Designing a minibinder against a sigma 54 modulation protein

The starting design is a 92-residue minibinder that sits against the strands of its target, the sigma 54 modulation protein / S30EA ribosomal protein from Planctomycetota. All structures and changes in binding described here are predictions, not measurements.

Target sequence: MAISVHARGIRMTESLKSWVETKLESAVSRLGHRGQSVRVLLFDENGPNRGGEDKACRVVVRMARNETLVVEDKDVHIHALVDRVCDRIALAIDRRAERRRAHR

Starting binder: MEVYEYELGKNAGFKFSYVIREDLSEETLRKLRADVMELLSKVPNSSEIDVRIDPEFGFLDVYYGEGVKKYRDEIVKEVREIIKRREEEDAQ

This is the structural model for those sequences.
């Protein structure tokens, strides 16, 4: 499963990129072969009002059967942000797997 | 086409996002932006609205403040139709 990490308006050091890739790999590991791609964008969030949060993380997970999972969150602290997004991704993956088994 | 809505946090306003094709031509992207901006200029309190298009990541984001919130459902519907039309034109 391919994982790509991009940044806009945020400095992406090799250390940060490697850490993000590791966290994302862990978060999506339970997809196995159902996962097709993961794209991560870290960016500086600017709305019409200068909101309280400085950084945002958007993750798009493409899965089998043209399913797409999108998680986005915002925080002033980049590492806490990525941790929280990864937790939400893992939970969303589990919920989708449970729904697929339960839906008929 | 899917619409994803995100609350930006307290005091930060609101956002909804569309996943758009990543292979749209520059001409189509310009027309898409123009159509969306024209639509939004008609919304009361339009100064509280900001639009960003990320062609590399395939997103169109609409940021809006509290004064626009009551028009949200109509805006979401209308922007969706604009995106659909422009993407179909670029299917050639």
């Amino acid at each position: 499963m391919a994982i790509s990490v991009h940044a806009r308006g945020i400095r992406m050091t090799e250390s940060l990129k490697s850490w993000v890739e590791t966290k994302l790999e862990s978060a999506v590991s339970r997809l196995g072969h159902r996962g097709q791609s993961v794209r991560v964008l870290l960016f500086d969030e600017n709305g019409p009002n200068r909101g309280g949060e400085d950084k945002a993380c958007r993750v798009v997970v493409r899965m089998a059967r043209n399913e797409t999972l999108v998680v986005e969150d915002k925080d002033v602290h980049i590492h806490a942000l990525v941790d929280r997004v990864c937790d939400r991704i893992a939970l969303a993956i589990d919920r989708r797997a449970e729904r697929r088994r339960a839906h008929r | 086409m899917e619409v994803y809505e995100y609350e930006l946090g307290k005091n930060a306003g609101f956002k909804f996002s569309y996943v758009i094709r990543e292979d749209l031509s520059e001409e189509t992207l310009r027309k898409l932006r123009a159509d969306v901006m024209e639509l939004l200029s008609k919304v009361p309190n339009s100064s509280e609205i900001d639009v960003r298009i990320d062609p590399e990541f395939g997103f169109l984001d609409v940021y809006y403040g509290e004064g626009v919130k009551k028009y949200r459902d109509e805006i979401v519907k209308e922007v969706r139709e604009i995106i659909k039309r422009r993407e179909e034109e670029d299917a050639q």

The binder's Y4, Y6 and F59 gather around target V70, while its F57 rests on target H6, R39, V40 and L41. Charged pairs surround these contacts: binder K15 with target E45 and E72, E22 with target R39, D54 and E56 with target R8, and D61 with target R58. Binder Y63 hydrogen-bonds to target E45. Every replacement below is made in the binder, and each candidate is built on and compared with the best design so far.

1. Problem: What does V19M/I20F do, in the second strand and the following loop? Solution: The candidate comes out ahead in the prediction, and both replacements are kept. V19 only grazes target R62, whereas the longer methionine reaches V70, plausibly adding nonpolar contact. Binder K15 also settles against target E45. Position 20 has no steady contact either way, but the two replacements cannot be credited separately.

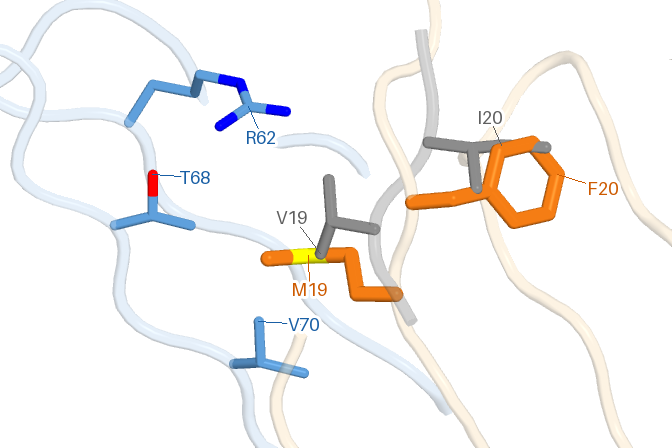
V19M/I20F near target R62, T68 and V70, with old side chains in gray, new ones in orange and target residues in blue. The close-ups each come from a single predicted structure, whose polar contacts are dashed; the description keeps to bonds found in a majority of the models.

2. Problem: How does Y4F/F59Q fare, in the first and fourth strands? Solution: It falls far behind in the prediction, with no reliable placement on the target. Y4 had touched target V70, and F59 had covered R58, V60 and V70. Putting a polar amide on that largely nonpolar patch seems more disruptive than removing a hydroxyl, though neither is tested alone.

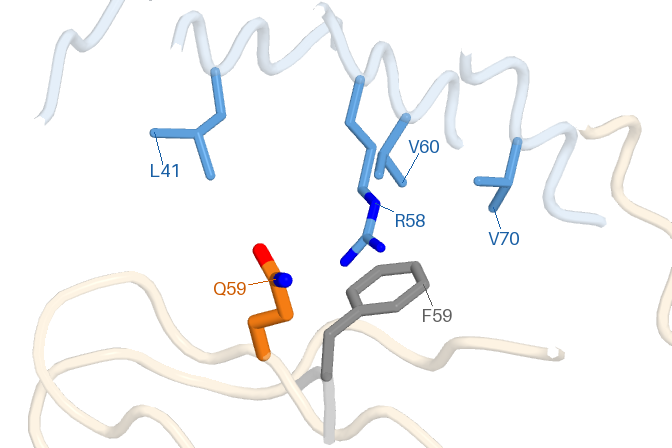
F59Q with target L41, R58, V60 and V70.

3. Problem: What follows from the loop replacements N11G/F57I? Solution: The prediction puts this candidate ahead, and it becomes the best design so far. I57 gives up phenylalanine's contact with target H6, retains R39, V40 and L41, and adds R58 and V60, so a branched side chain may fit better here. G11 loses only a faint touch on target R50. Binder E22 and D54 gain packing, while the M19 contact with target V70 and two polar links disappear.

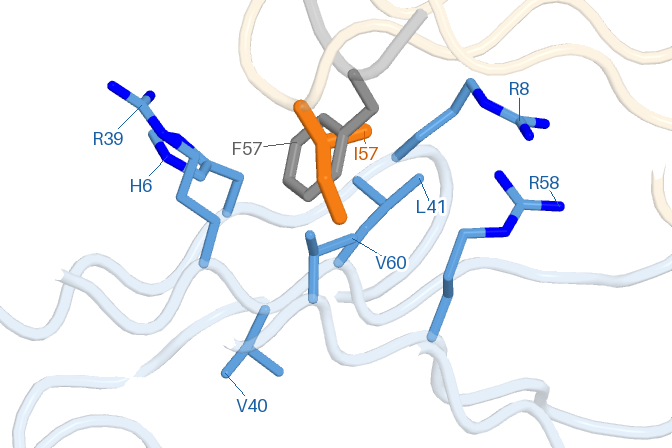
F57I with target H6, R8, R39, V40, L41, R58 and V60.

4. Problem: What happens with D61T, in the fourth strand? Solution: The candidate comes out far behind in the prediction. D61 forms salt bridges with target R8 and R58, but neutral threonine manages only a hydrogen bond to R58, and the binder shifts. As the sole replacement, it suggests that these arginines need a negative partner here.

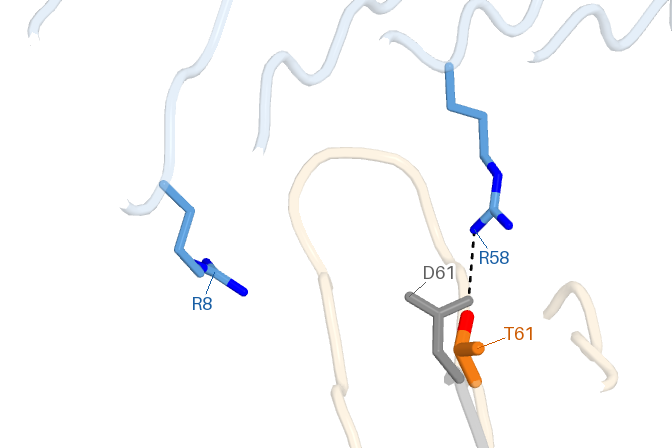
D61T with target R8 and R58.

5. Problem: Where does F59I/E66D, in the fourth strand and a loop, leave the design? Solution: Far behind in the prediction, without a trustworthy binding arrangement. Binder E66 had no steady contact, so suspicion falls on position 59. Isoleucine is hydrophobic but may not span target R58, V60 and V70 as the flat ring does.

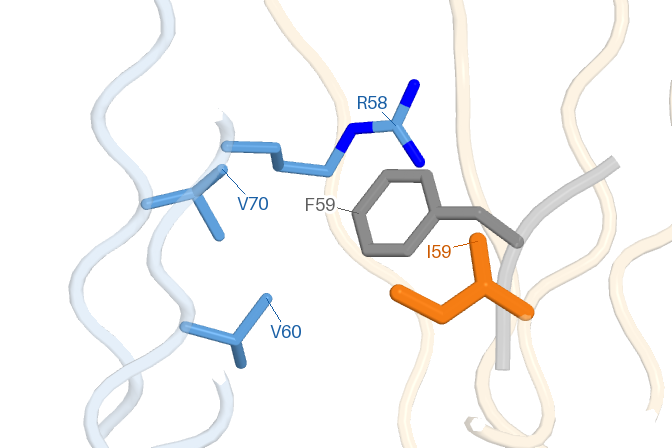
F59I with target R58, V60 and V70.

6. Problem: What is the effect of Y6H/E22P, in the first strand and a loop? Solution: The prediction is about level, and neither replacement is kept. The new histidine only brushes target E72, where tyrosine had packed. Proline lies against target R39 and R62 but loses glutamate's salt bridges to both. Those bridges appear dispensable, unless something else in the pair offsets their loss.

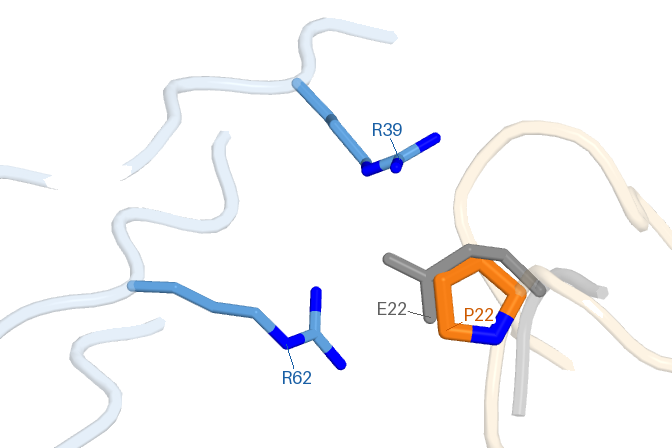
E22P with target R39 and R62.

7. Problem: How does Y4A, in the first strand, compare? Solution: It comes out behind in the prediction. Removing the ring removes its contact with target V70, and the binder shifts so that alanine meets E72. Binder Y6 gains contacts with target E45 and K74, but M19, E22 and D54 lose packing. The large side chain probably helps hold the binder in register.

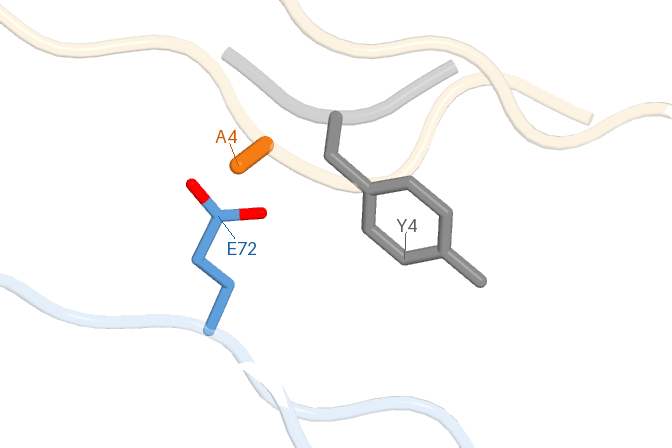
Y4A with target E72, the old binder laid onto the new pose.

8. Problem: What does E7L/L8F do at the end of the first strand? Solution: The prediction places it behind. Position 7 loses a marginal contact with target K74. Binder L8 had rested on target E45 and made a backbone hydrogen bond to K74, while F8 touches both without that bond. Extra hydrophobic bulk may be a poor trade beside these charged residues.

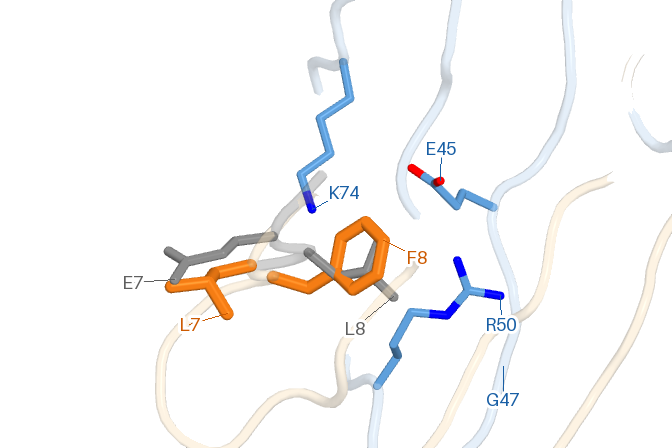
E7L/L8F with target E45, G47, R50 and K74.

9. Problem: How does R52V/I57F fare, in the third strand and the following loop? Solution: This candidate ends up behind in the prediction. Valine removes a positive charge near target R8, but also most of the packing against it. F57 regains target H6 and loses R58 and V60. The result agrees with candidate 3 in pointing to isoleucine, although both comparisons include a second replacement.

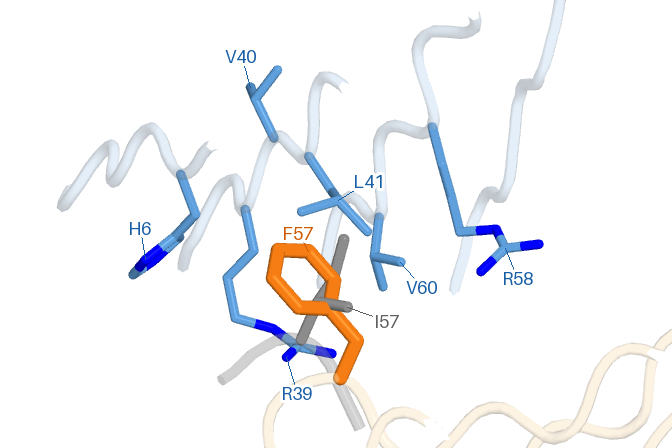
I57F with target H6, R39, V40, L41, R58 and V60.

10. Problem: What comes of R52K/E56R, in the same region? Solution: It drops far behind in the prediction, and no dependable complex emerges. Binder E56 had touched target H6 and made a backbone hydrogen bond to R39. Lysine preserves the charge at 52, so the likelier cause is the reversal at 56, near target R8 and R39.

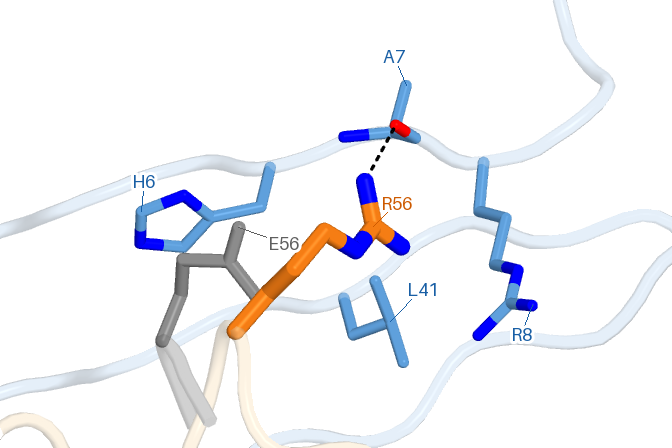
E56R with target H6, A7, R8 and L41.

11. Problem: What about E48K/F59M, in a loop and the fourth strand? Solution: The candidate lands far behind in the prediction, its position on the target uncertain. Binder E48 had no steady contact, while flexible methionine replaces the ring over target R58, V60 and V70. Glutamine, isoleucine and methionine at 59 all accompany large setbacks, suggesting that the ring matters, though each comes with another replacement.

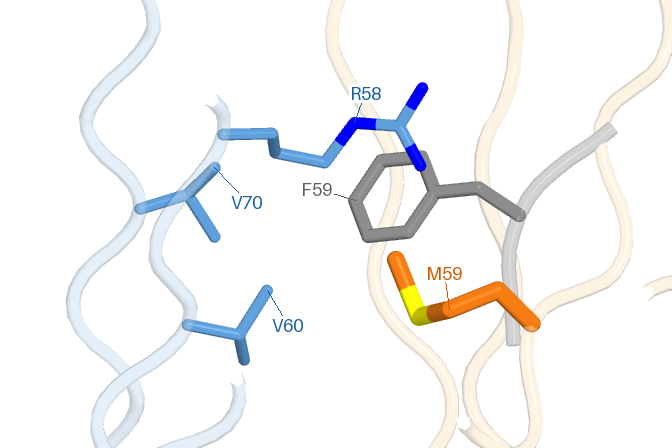
F59M with target R58, V60 and V70.

12. Problem: How does E48A/Y63D, in a loop and the fourth strand, turn out? Solution: It too is far behind in the prediction, with no convincing docked arrangement. Binder Y63 had both leaned on and hydrogen-bonded to target E45. Aspartate is shorter and would likely repel that glutamate, making it a stronger suspect than the change at the noncontacting position 48.

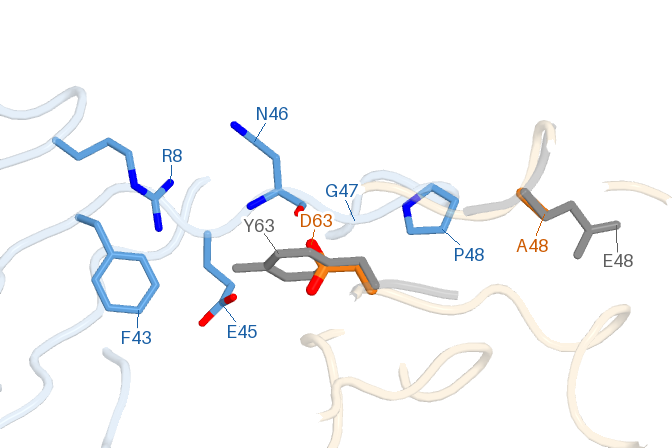
E48A/Y63D laid onto the earlier design's pose, with target R8, F43, E45, N46, G47 and P48.

13. Problem: What does D54Y do, in the third strand? Solution: It comes out ahead in the prediction and is carried forward. Tyrosine gives up the salt bridge to target R8 but still lies against R8 and L41, where a broad ring plausibly covers more surface. Binder E56 takes up a bridge to R8, and R52 hydrogen-bonds to the backbone of target D44 and N46. The gain comes despite binder I57 losing touch with target V40 and V60.

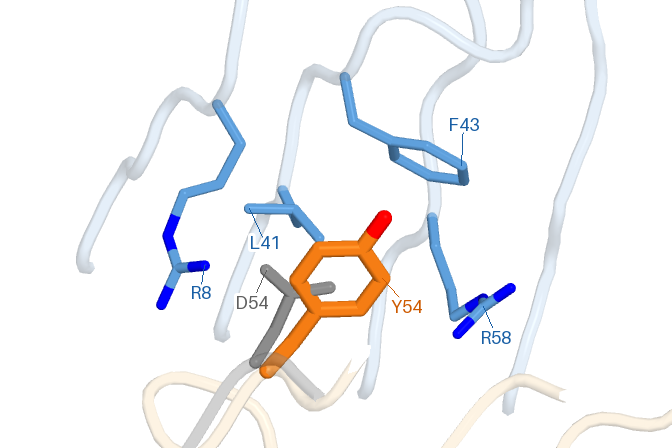
D54Y with target R8, L41, F43 and R58.

14. Problem: What follows from E2Q/R21K, in the first strand and a loop? Solution: The prediction moves ahead, and both replacements are kept. Position 2 makes no steady contact either way, and K21 only skims target R62, so direct contacts do not explain the gain. Elsewhere, binder D23 takes over the salt bridge to target R39 as E22 loses its contacts, Y54 reaches target F43, and I57 regains target V40.

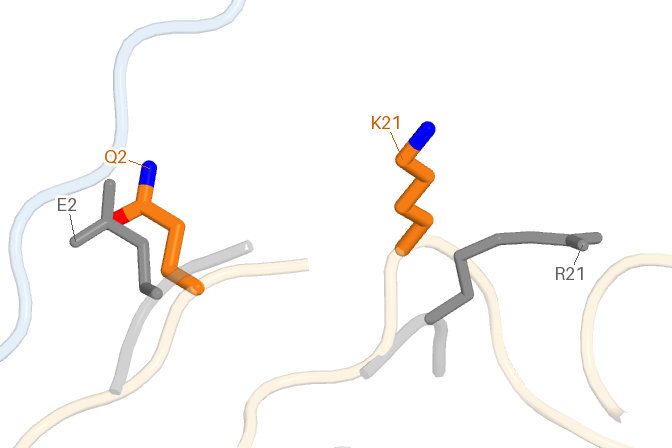
E2Q/R21K, with no target residue close enough to be drawn.

15. Problem: How does E7D/S17M fare, in the first two strands? Solution: It roughly ties in the prediction and is not kept. Position 7 has no steady contact with either acid. At 17, serine's hydrogen bond to target R58 gives way to methionine packing against the same arginine, apparently an even exchange.

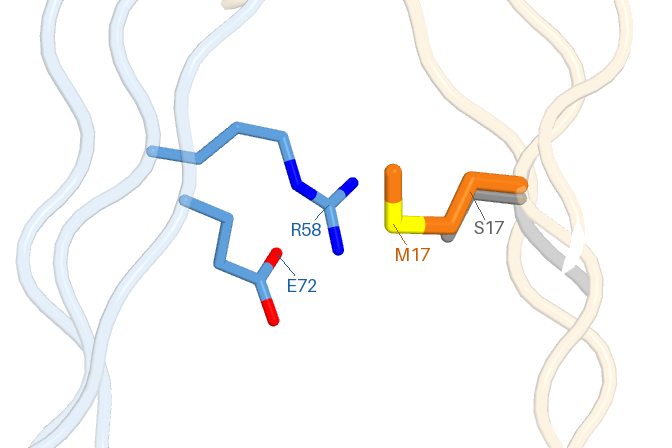
S17M with target R58 and E72.

16. Problem: What is the effect of G58M/R86E, in the fourth strand and second helix? Solution: The candidate comes out far behind in the prediction, with no reliable placement. Binder G58 had only grazed target R39 and R86 had no steady contact, so lost contacts explain little. A side chain at 58 might crowd the fold between binder I57 and F59, but the charge reversal could also contribute.

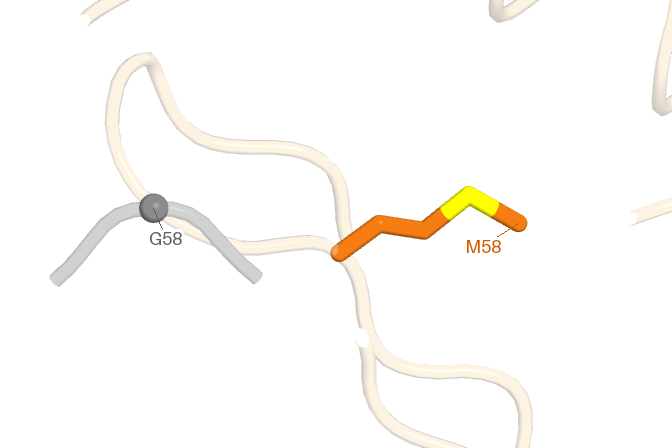
G58M laid onto the earlier design's pose, with no target residue close enough to be drawn.

The best design overall is candidate 14, carrying E2Q/N11G/V19M/I20F/R21K/D54Y/F57I. It comes out far ahead of the start in the prediction, with a confidently modelled interface.

Final binder: MQVYEYELGKGAGFKFSYMFKEDLSEETLRKLRADVMELLSKVPNSSEIDVRIYPEIGFLDVYYGEGVKKYRDEIVKEVREIIKRREEEDAQ

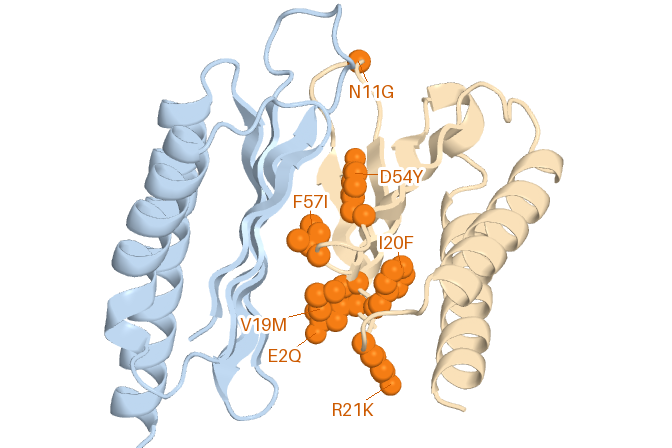
The final complex, with the target in pale blue, the binder in pale orange and side chains that differ from the start as orange spheres.

For this target, the predictions favor covering the nonpolar faces of its strands: binder F59 over target R58, V60 and V70, a large ring at 4 against V70, isoleucine at 57 against R39, V40 and L41, and tyrosine at 54 over R8, L41 and F43. Around that core, they favor acids at binder 61 and 56 facing target R58 and R8, and tyrosine at 63 facing target E45. Binder positions 6, 17 and 22 appear more tolerant. They weigh against shrinking Y4 or neutralizing D61. On the less direct evidence of paired replacements, they also weigh against losing the ring at 59, placing like charges at 56 or 63 opposite the target's, and adding bulk at 8 or 58.